Scientist: The target is a phage head closure protein, with this sequence: MAMPEYTDGVLELLRIEEDCSQDFPVEKVRSTGMHIWYRELSVFDTTRAKLSADGIEVTMKISIPQYKQINSKCICVIDGAQHEIYNVAHVTTKDGFKETELTLKTPAYDREVYDDETGTQ

The starting minibinder is: RSEYARKAEKYLEQGRILIRKIKEAKADSKGSRASERRLANLKFQLAQVHQQYFTFLEAALAQ

A model of the two together, with the target as the first chain:
Amino acid sequence: MAMPEYTDGVLELLRIEEDCSQDFPVEKVRSTGMHIWYRELSVFDTTRAKLSADGIEVTMKISIPQYKQINSKCICVIDGAQHEIYNVAHVTTKDGFKETELTLKTPAYDREVYDDETGTQ
Amino acid sequence: RSEYARKAEKYLEQGRILIRKIKEAKADSKGSRASERRLANLKFQLAQVHQQYFTFLEAALAQ
């Protein structure tokens, strides 16, 4: 059995949350505490160009062990940079391994990480 | 923080180190049997670290 090798890097999974503590709402991100190793997938130049023409700047396409809870309200941090999720595809490889493919894009704007209070510690 | 959370963080750091070593080993590969054996060993170690990370992460979240 040829297992996929998740050796290209690790992402930190964040969730987008709205912070209404100020006069106007601001989107922030909060870590889920989950880190996922990934393998990088190729993106053809023609695909990249078509998406760019539609205003979608693809940063990476990656694959992870299948995780059906991931959606467009999640942010992937890779090498200290936030990536938005443009597309999620849950697939099964030829060898029967279940994976989740993520097409990542440049975020519309950088979101501030939510500061956790530590008053219970 | 819990002992399980600390162990998960330890394995996460080990995983980051192994990713770096794997990338270096791929860049330095001579195509020799020794190079291939080293790369395979690093990948095996990363798979073990990955499993241990999730084991302790799940334990930390269960508390």
């Amino acid at each position: 059995m040829a297992m996929p090798e998740y050796t290209d890097g690790v992402l930190e999974l964040l969730r987008i949350e709205e912070d209404c503590s100020q006069d106007f709402p601001v989107e922030k991100v909060r870590s889920t505490g989950m880190h996922i190793w990934y393998r990088e997938l190729s993106v053809f130049d023609t695909t990249r160009a078509k998406l760019s023409a539609d205003g979608i700047e693809v940063t990476m396409k990656i694959s992870i062990p299948q995780y059906k809870q991931i959606n467009s309200k999640c942010i992937c941090v890779i090498d200290g940079a936030q990536h938005e999720i443009y597309n999620v595809a849950h697939v099964t490889t030829k060898d029967g391994f279940k994976e989740t493919e993520l097409t990542l894009k440049t975020p519309a704007y950088d979101r501030e990480v939510y500061d956790d209070e530590t008053g219970t510690q | 923080r819990s002992e399980y959370a600390r162990k998960a963080e330890k394995y996460l750091e080990q995983g980051r180190i192994l990713i770096r070593k794997i990338k270096e080993a791929k860049a330095d590969s001579k195509g020799s049997r020794a190079s291939e054996r080293r790369l395979a060993n690093l990948k095996f170690q990363l798979a073990q670290v990955h499993q241990q990370y999730f084991t302790f992460l799940e334990a930390a979240l269960a508390q």

Colleague: All the structures and binding outcomes here are computed, not measured.

Scientist: The first edit is p.Tyr53Trp, in the binder's second helix. The tyrosine lies against target His35 and Trp37, and hydrogen-bonds to His35 and to the backbone of Gly33 and His35. What happens?

Colleague: Predicted binding is weaker, and no reliable pose emerges. Tryptophan is bulkier and lacks the hydroxyl, so it probably cannot reproduce those bonds.

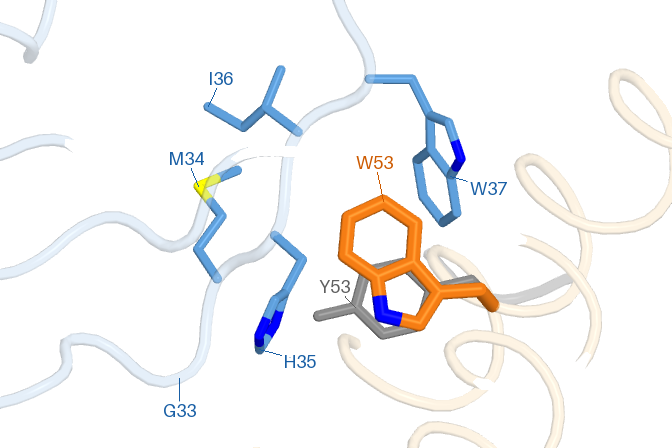
Binder p.Tyr53Trp is overlaid on the parent's pose near target Gly33, His35 and Trp37, with the old side chain gray, the new one orange and target residues blue. In every panel, a dashed line is a polar contact in that particular model; some don't hold up in repeat predictions, and the text doesn't count them.

Scientist: What about p.His50Phe? That histidine, also in the second helix, rests on target Trp37.

Colleague: The calculation disfavors it and cannot place the binder with confidence. An aromatic ring alone may not be enough here, since phenylalanine lacks histidine's polar nitrogens.

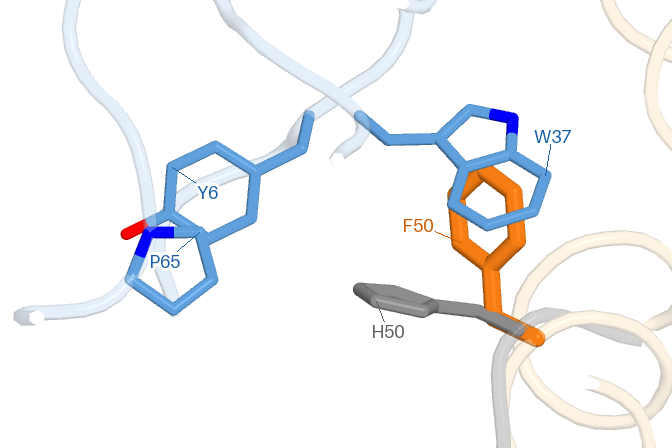
Binder p.His50Phe is overlaid on the parent's pose beside target Tyr6, Trp37 and Pro65.

Scientist: On the same helix, Lys43 forms a salt bridge with target Glu5, and Phe54 touches target Met34. How does p.Lys43Glu + p.Phe54Leu fare?

Colleague: It is expected to hurt badly, and the binding geometry is uncertain. A glutamate facing Glu5 would turn attraction into repulsion, although losing the phenylalanine ring could also contribute.

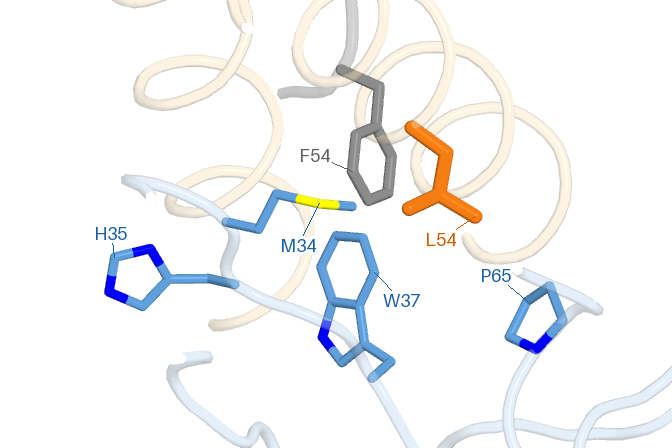
Binder p.Phe54Leu is shown with target Met34, His35, Trp37 and Pro65.

Scientist: Next is p.Gln52Glu + p.Tyr53Phe. Binder Gln52 has no consistent partner, while its neighbor Tyr53 bonds to target Gly33 and His35.

Colleague: Predicted binding is much weaker, with no dependable pose. Removing the hydroxyl is a plausible cause, but its effect cannot be separated from that of the added negative charge.

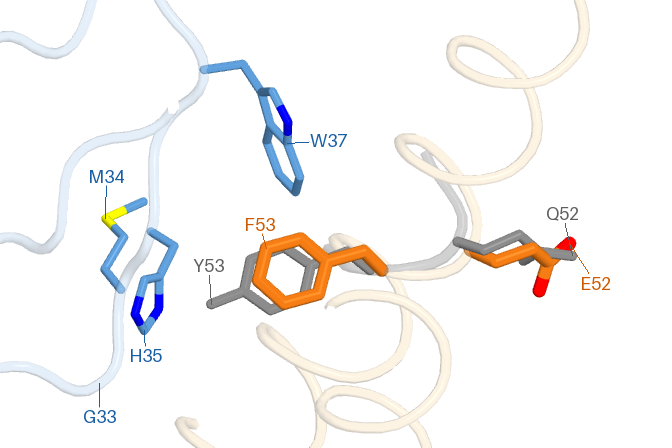
Binder p.Gln52Glu + p.Tyr53Phe is overlaid on the parent's pose near target Gly33, His35 and Trp37.

Scientist: In the first helix, Ile22 sits against target Thr7. What does p.Ile22His do?

Colleague: It is expected to hurt, so the starting design remains the parent. The new contacts are unresolved, but a polar ring may fit the threonine less well than a branched hydrocarbon does.

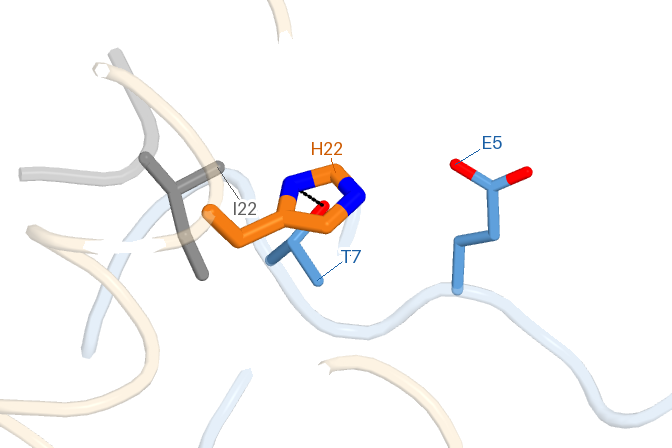
Binder p.Ile22His is shown with target Glu5 and Thr7.

Scientist: And p.Arg16Lys + p.Leu57Phe? Arg16 in the first helix touches target Val10, and Leu57 in the second only grazes the target loop at Gly33 and Met34.

Colleague: Predicted binding is much stronger, and this design becomes the parent. Lys16 keeps the Val10 contact, Phe57 settles against Gly33 and Met34, and binder Lys26 gains a salt bridge with target Asp8. A flat ring may cover the exposed backbone at a glycine better than leucine can, though the gain belongs to the edits as a pair.

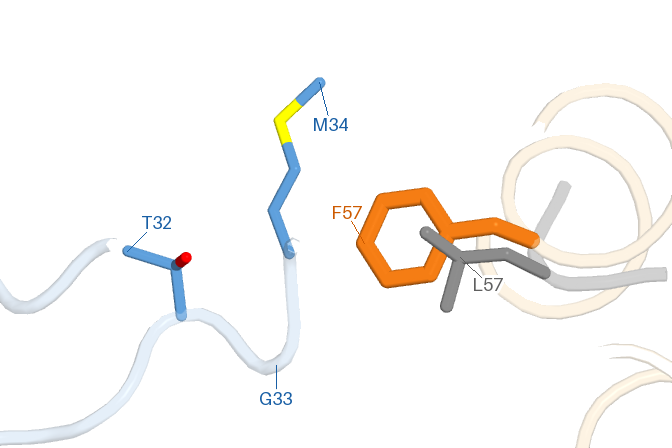
Binder p.Leu57Phe is shown with target Thr32, Gly33 and Met34.

Scientist: In this parent, Leu12 in the first helix lies on target strand residues His35 and Trp37, while Phe54 just brushes target Met34, His35 and Ile36. What of p.Leu12Ser + p.Phe54Leu?

Colleague: The calculation strongly disfavors it. The binder shifts, with Ser12 bonding to the His35 backbone and Leu54 meeting target Met3, Tyr6 and Pro65. Binder Ile19 and Ile22 lose their respective contacts with target Trp37 and Thr7, and the Lys26 salt bridge goes. The new contacts apparently do not repay those losses.

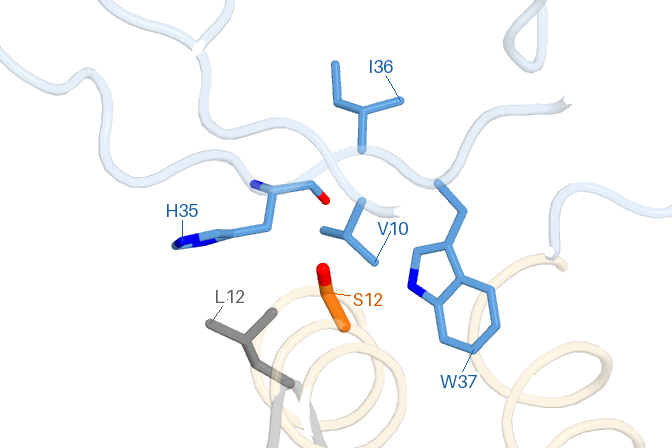
Binder p.Leu12Ser is shown with target Val10, His35, Ile36 and Trp37.

Scientist: Suppose the design is p.Leu12Ala + p.His50Phe. Leu12 covers target His35 and Trp37, and His50 now touches target Tyr6 as well as Trp37.

Colleague: Predicted binding is weaker. In a shifted pose, Ala12 hardly reaches the target, while Phe50 meets target Met3, Tyr6, Thr7 and Trp37. Binder Glu9 gains hydrogen bonds to His35, but Ile19 and Ile22 both come away from Thr7. Lost packing along the first helix may outweigh the gains.

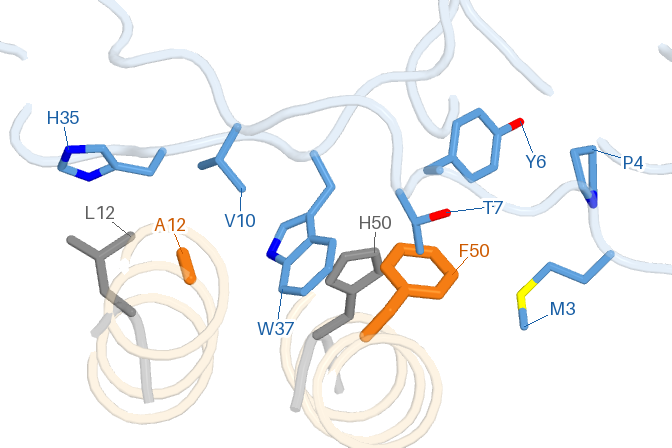
Binder p.Leu12Ala + p.His50Phe is shown with target Met3, Tyr6, Thr7, His35 and Trp37.

Scientist: How about p.Leu12Ala + p.Phe57Tyr? That alters the leucine on target His35 and Trp37, and the ring on target Gly33 and Met34.

Colleague: This pair is expected to hurt a great deal. Ala12 retains only His35, and Tyr57 only Met34. Hydrogen bonds from binder Lys23 to the target Asp8 backbone and from binder Tyr53 to His35 also disappear. Alanine seems too short to cover Trp37, and the added hydroxyl may disturb the fit at the loop.

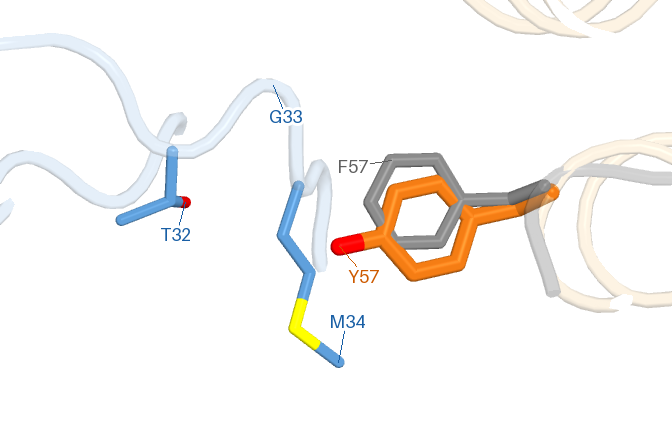
Binder p.Phe57Tyr is shown with target Thr32, Gly33 and Met34.

Scientist: Now take p.Lys43Arg + p.Phe57Leu. Lys43 pairs with target Glu5 and touches Thr7, while Phe57 covers target Gly33 and Met34.

Colleague: Predicted binding is far weaker, and the binder has no trustworthy placement. Returning to leucine probably gives up the loop packing. Arginine keeps the positive charge, but its different shape could carry a cost too.

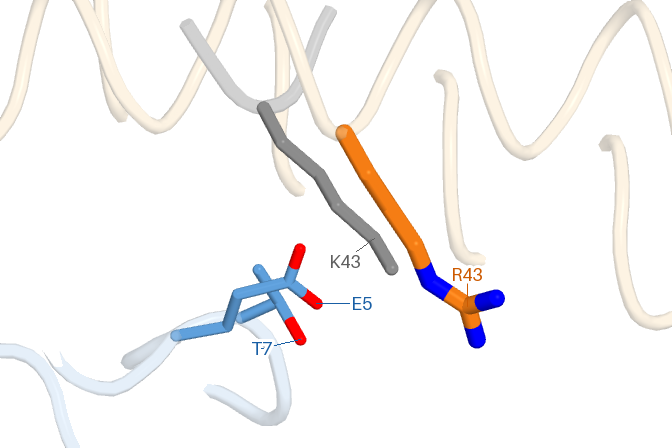
Binder p.Lys43Arg is shown with target Glu5 and Thr7.

Scientist: What does p.His50Phe do alone in this parent, where the histidine contacts target Tyr6 and Trp37?

Colleague: It is heavily disfavored by the calculation, with no clear pose. That again suggests a need for histidine's polarity or smaller size. The contacts do not explain why the penalty is milder alongside p.Leu12Ala.

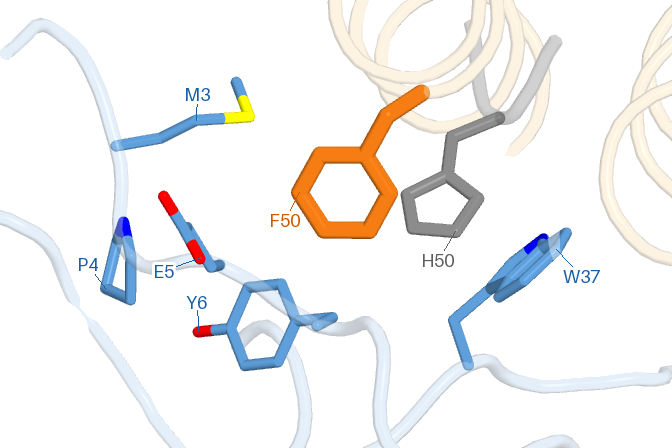
Binder p.His50Phe is shown with target Met3, Glu5, Tyr6 and Trp37.

Scientist: And p.Tyr53Trp in this parent? The tyrosine still bonds to target Gly33 and His35 and leans on Trp37.

Colleague: Binding is predicted to be much weaker. No reliable pose emerges, and the edits carried forward apparently do not help this site accept the larger ring.

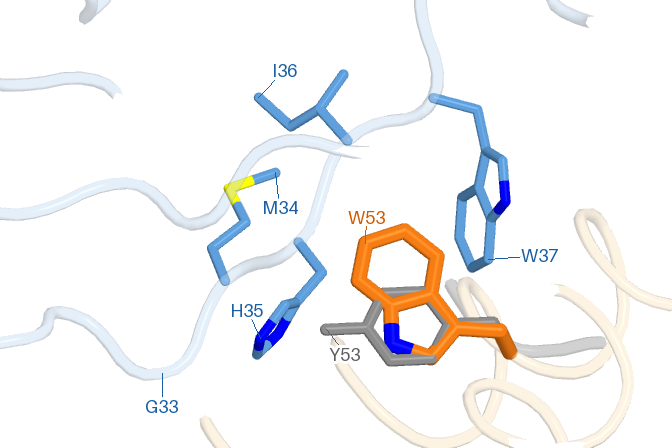
Binder p.Tyr53Trp is overlaid on the parent's pose along target Gly33 through Trp37.

Scientist: Consider p.Leu12Trp + p.His50Phe. Both old residues touch target Trp37, with Leu12 also on target His35 and His50 on target Tyr6.

Colleague: The calculation disfavors it by a wide margin. Trp12 reaches target Val10, His35 and Trp37, and Phe50 meets target Trp37 and Pro65. However, the binder moves, pulling its Lys16 off Val10 and its Ile19 off target Thr7 and Gly9. The tryptophan cannot be singled out, because p.His50Phe is already very costly alone.

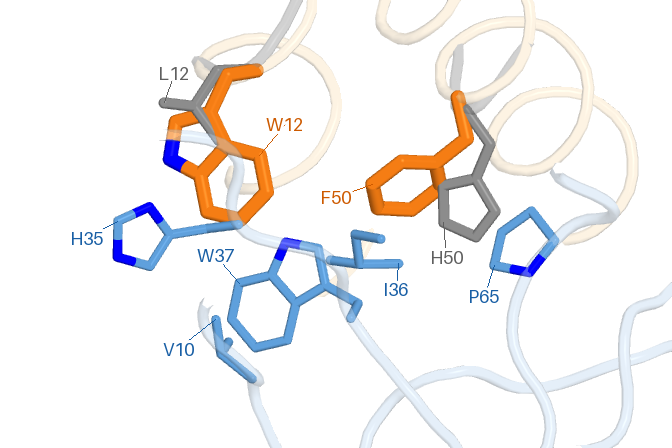
Binder p.Leu12Trp + p.His50Phe is shown near target Val10, His35, Trp37 and Pro65, with the parent overlaid on the new pose.

Scientist: What about p.Tyr53Trp + p.Phe54Leu? Tyr53 has its bonds to target Gly33 and His35, and Phe54 only skims target Met34, His35 and Ile36.

Colleague: It is expected to hurt severely, and the contacts cannot be assigned. Since p.Tyr53Trp alone brings a large penalty, this says little about the leucine.

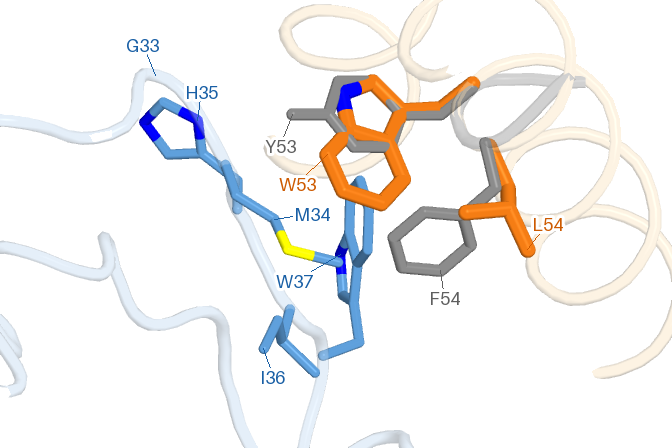
Binder p.Tyr53Trp + p.Phe54Leu is overlaid on the parent's pose along target Gly33 through Trp37.

Scientist: Lys26 in the first helix pairs with target Asp8, and Leu46 in the second rests on target Thr7 and Trp37. How does p.Lys26Leu + p.Leu46Met compare?

Colleague: Predicted binding is essentially unchanged, and the parent stays. Met46 keeps the same partners, while Leu26 has no lasting contact. Elsewhere, binder His50 gains target Pro65, and binder Lys16 and Ile19 lose target Val10 and Gly9. The salt bridge may be dispensable, unless the other changes offset its loss.

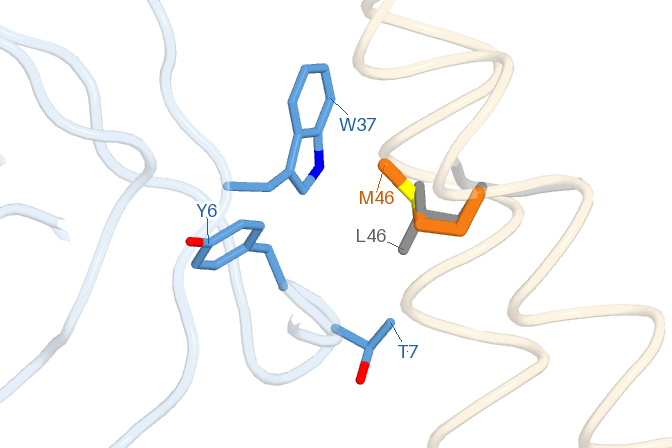
Binder p.Leu46Met is shown with target Tyr6, Thr7 and Trp37.

Scientist: Gly15 in the first helix makes only a glancing contact with target Trp37. What happens with p.Gly15Met?

Colleague: The calculation strongly favors it, and it becomes the parent. Met15 lies against Trp37, and the pose shifts. Binder Lys16 moves from target Val10 to Trp37, Lys26 forms a salt bridge with target Glu5, and Leu12 leaves target His35. The flexible, nonpolar side chain probably covers indole surface that glycine leaves bare, and replacing glycine may also steady the helix.

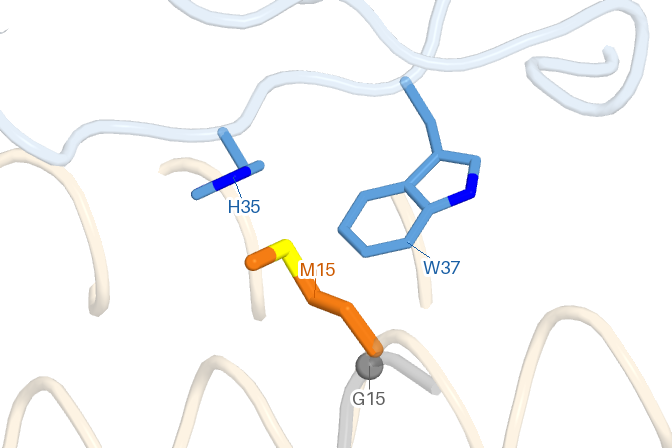
Binder p.Gly15Met is shown near target His35 and Trp37, with the earlier binder overlaid on the new pose.

Scientist: Tyr53 now touches target Met34 and bonds to the target His35 backbone. What does p.Tyr53Trp do here?

Colleague: Predicted binding is far weaker, without a convincing pose. Even in the shifted interface, the site seems to need tyrosine's shape and hydroxyl.

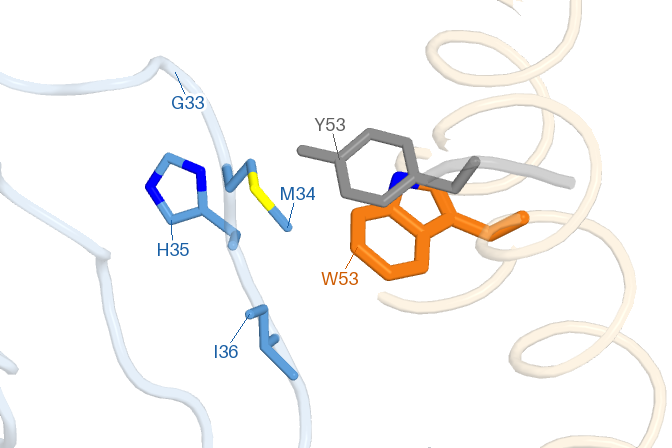
Binder p.Tyr53Trp is shown with target Gly33, Met34, His35 and Ile36.

Scientist: And p.Leu12Ser alone, now that the leucine rests only on target Trp37?

Colleague: It is expected to hurt greatly. Ser12 finds no stable partner, binder Lys16 loses Trp37, and binder His50 loses target Ile36. Leucine's nonpolar bulk likely helps hold the wider interface in place, even with Met15 nearby.

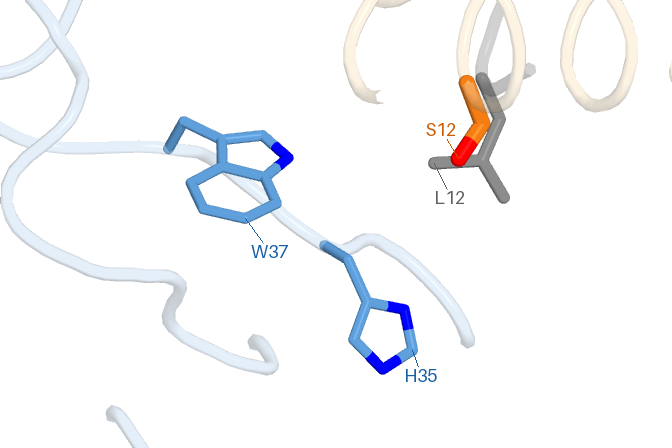
Binder p.Leu12Ser is shown with target His35 and Trp37.

Scientist: Which design is best overall?

Colleague: It is p.Gly15Met + p.Arg16Lys + p.Leu57Phe, with a confidently modelled interface and much stronger predicted binding than the start. Its sequence is: RSEYARKAEKYLEQMKILIRKIKEAKADSKGSRASERRLANLKFQLAQVHQQYFTFFEAALAQ

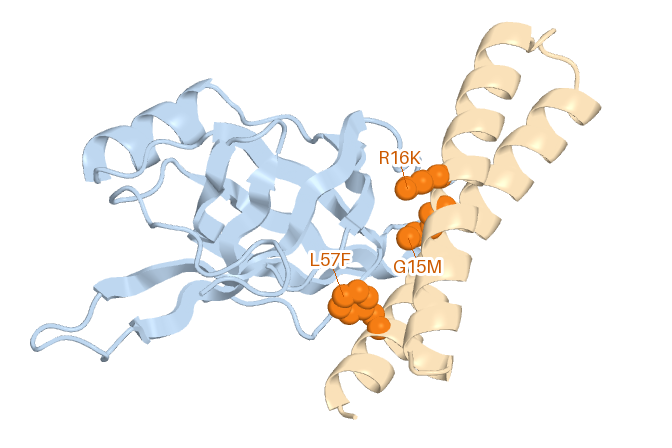
The whole final complex shows the target in pale blue and the binder in pale orange, with side chains that differ from the start as orange spheres.

Scientist: So what does this target want from a binder?

Colleague: The predictions favor surrounding target Trp37 with largely nonpolar packing from binder Leu12, Met15, Lys16 and Ile19, while Ile19 and Ile22 cover target Thr7. On the second helix, they favor rings that can also hydrogen-bond: His50 to the target Trp37 backbone and Tyr53 to the target His35 backbone.

In the best model, nonpolar rings extend that surface, with binder Phe54 against target Met34, Ile36, Pro65 and Tyr67, and binder Phe57 over the target loop from Thr32 to Met34. Positive charges at binder Lys26 and Lys43 meet target Glu5. Support for these phenylalanines and the lysines is less direct, because they change only in paired edits.

The predictions argue against serine at binder position 12, glycine at 15, histidine at 22, phenylalanine at 50 and tryptophan at 53. Paired edits also cast doubt on alanine at 12 and a negative charge at 43. Overall, they favor filling out positions that scarcely reach the target while preserving the residues that bond to its backbone.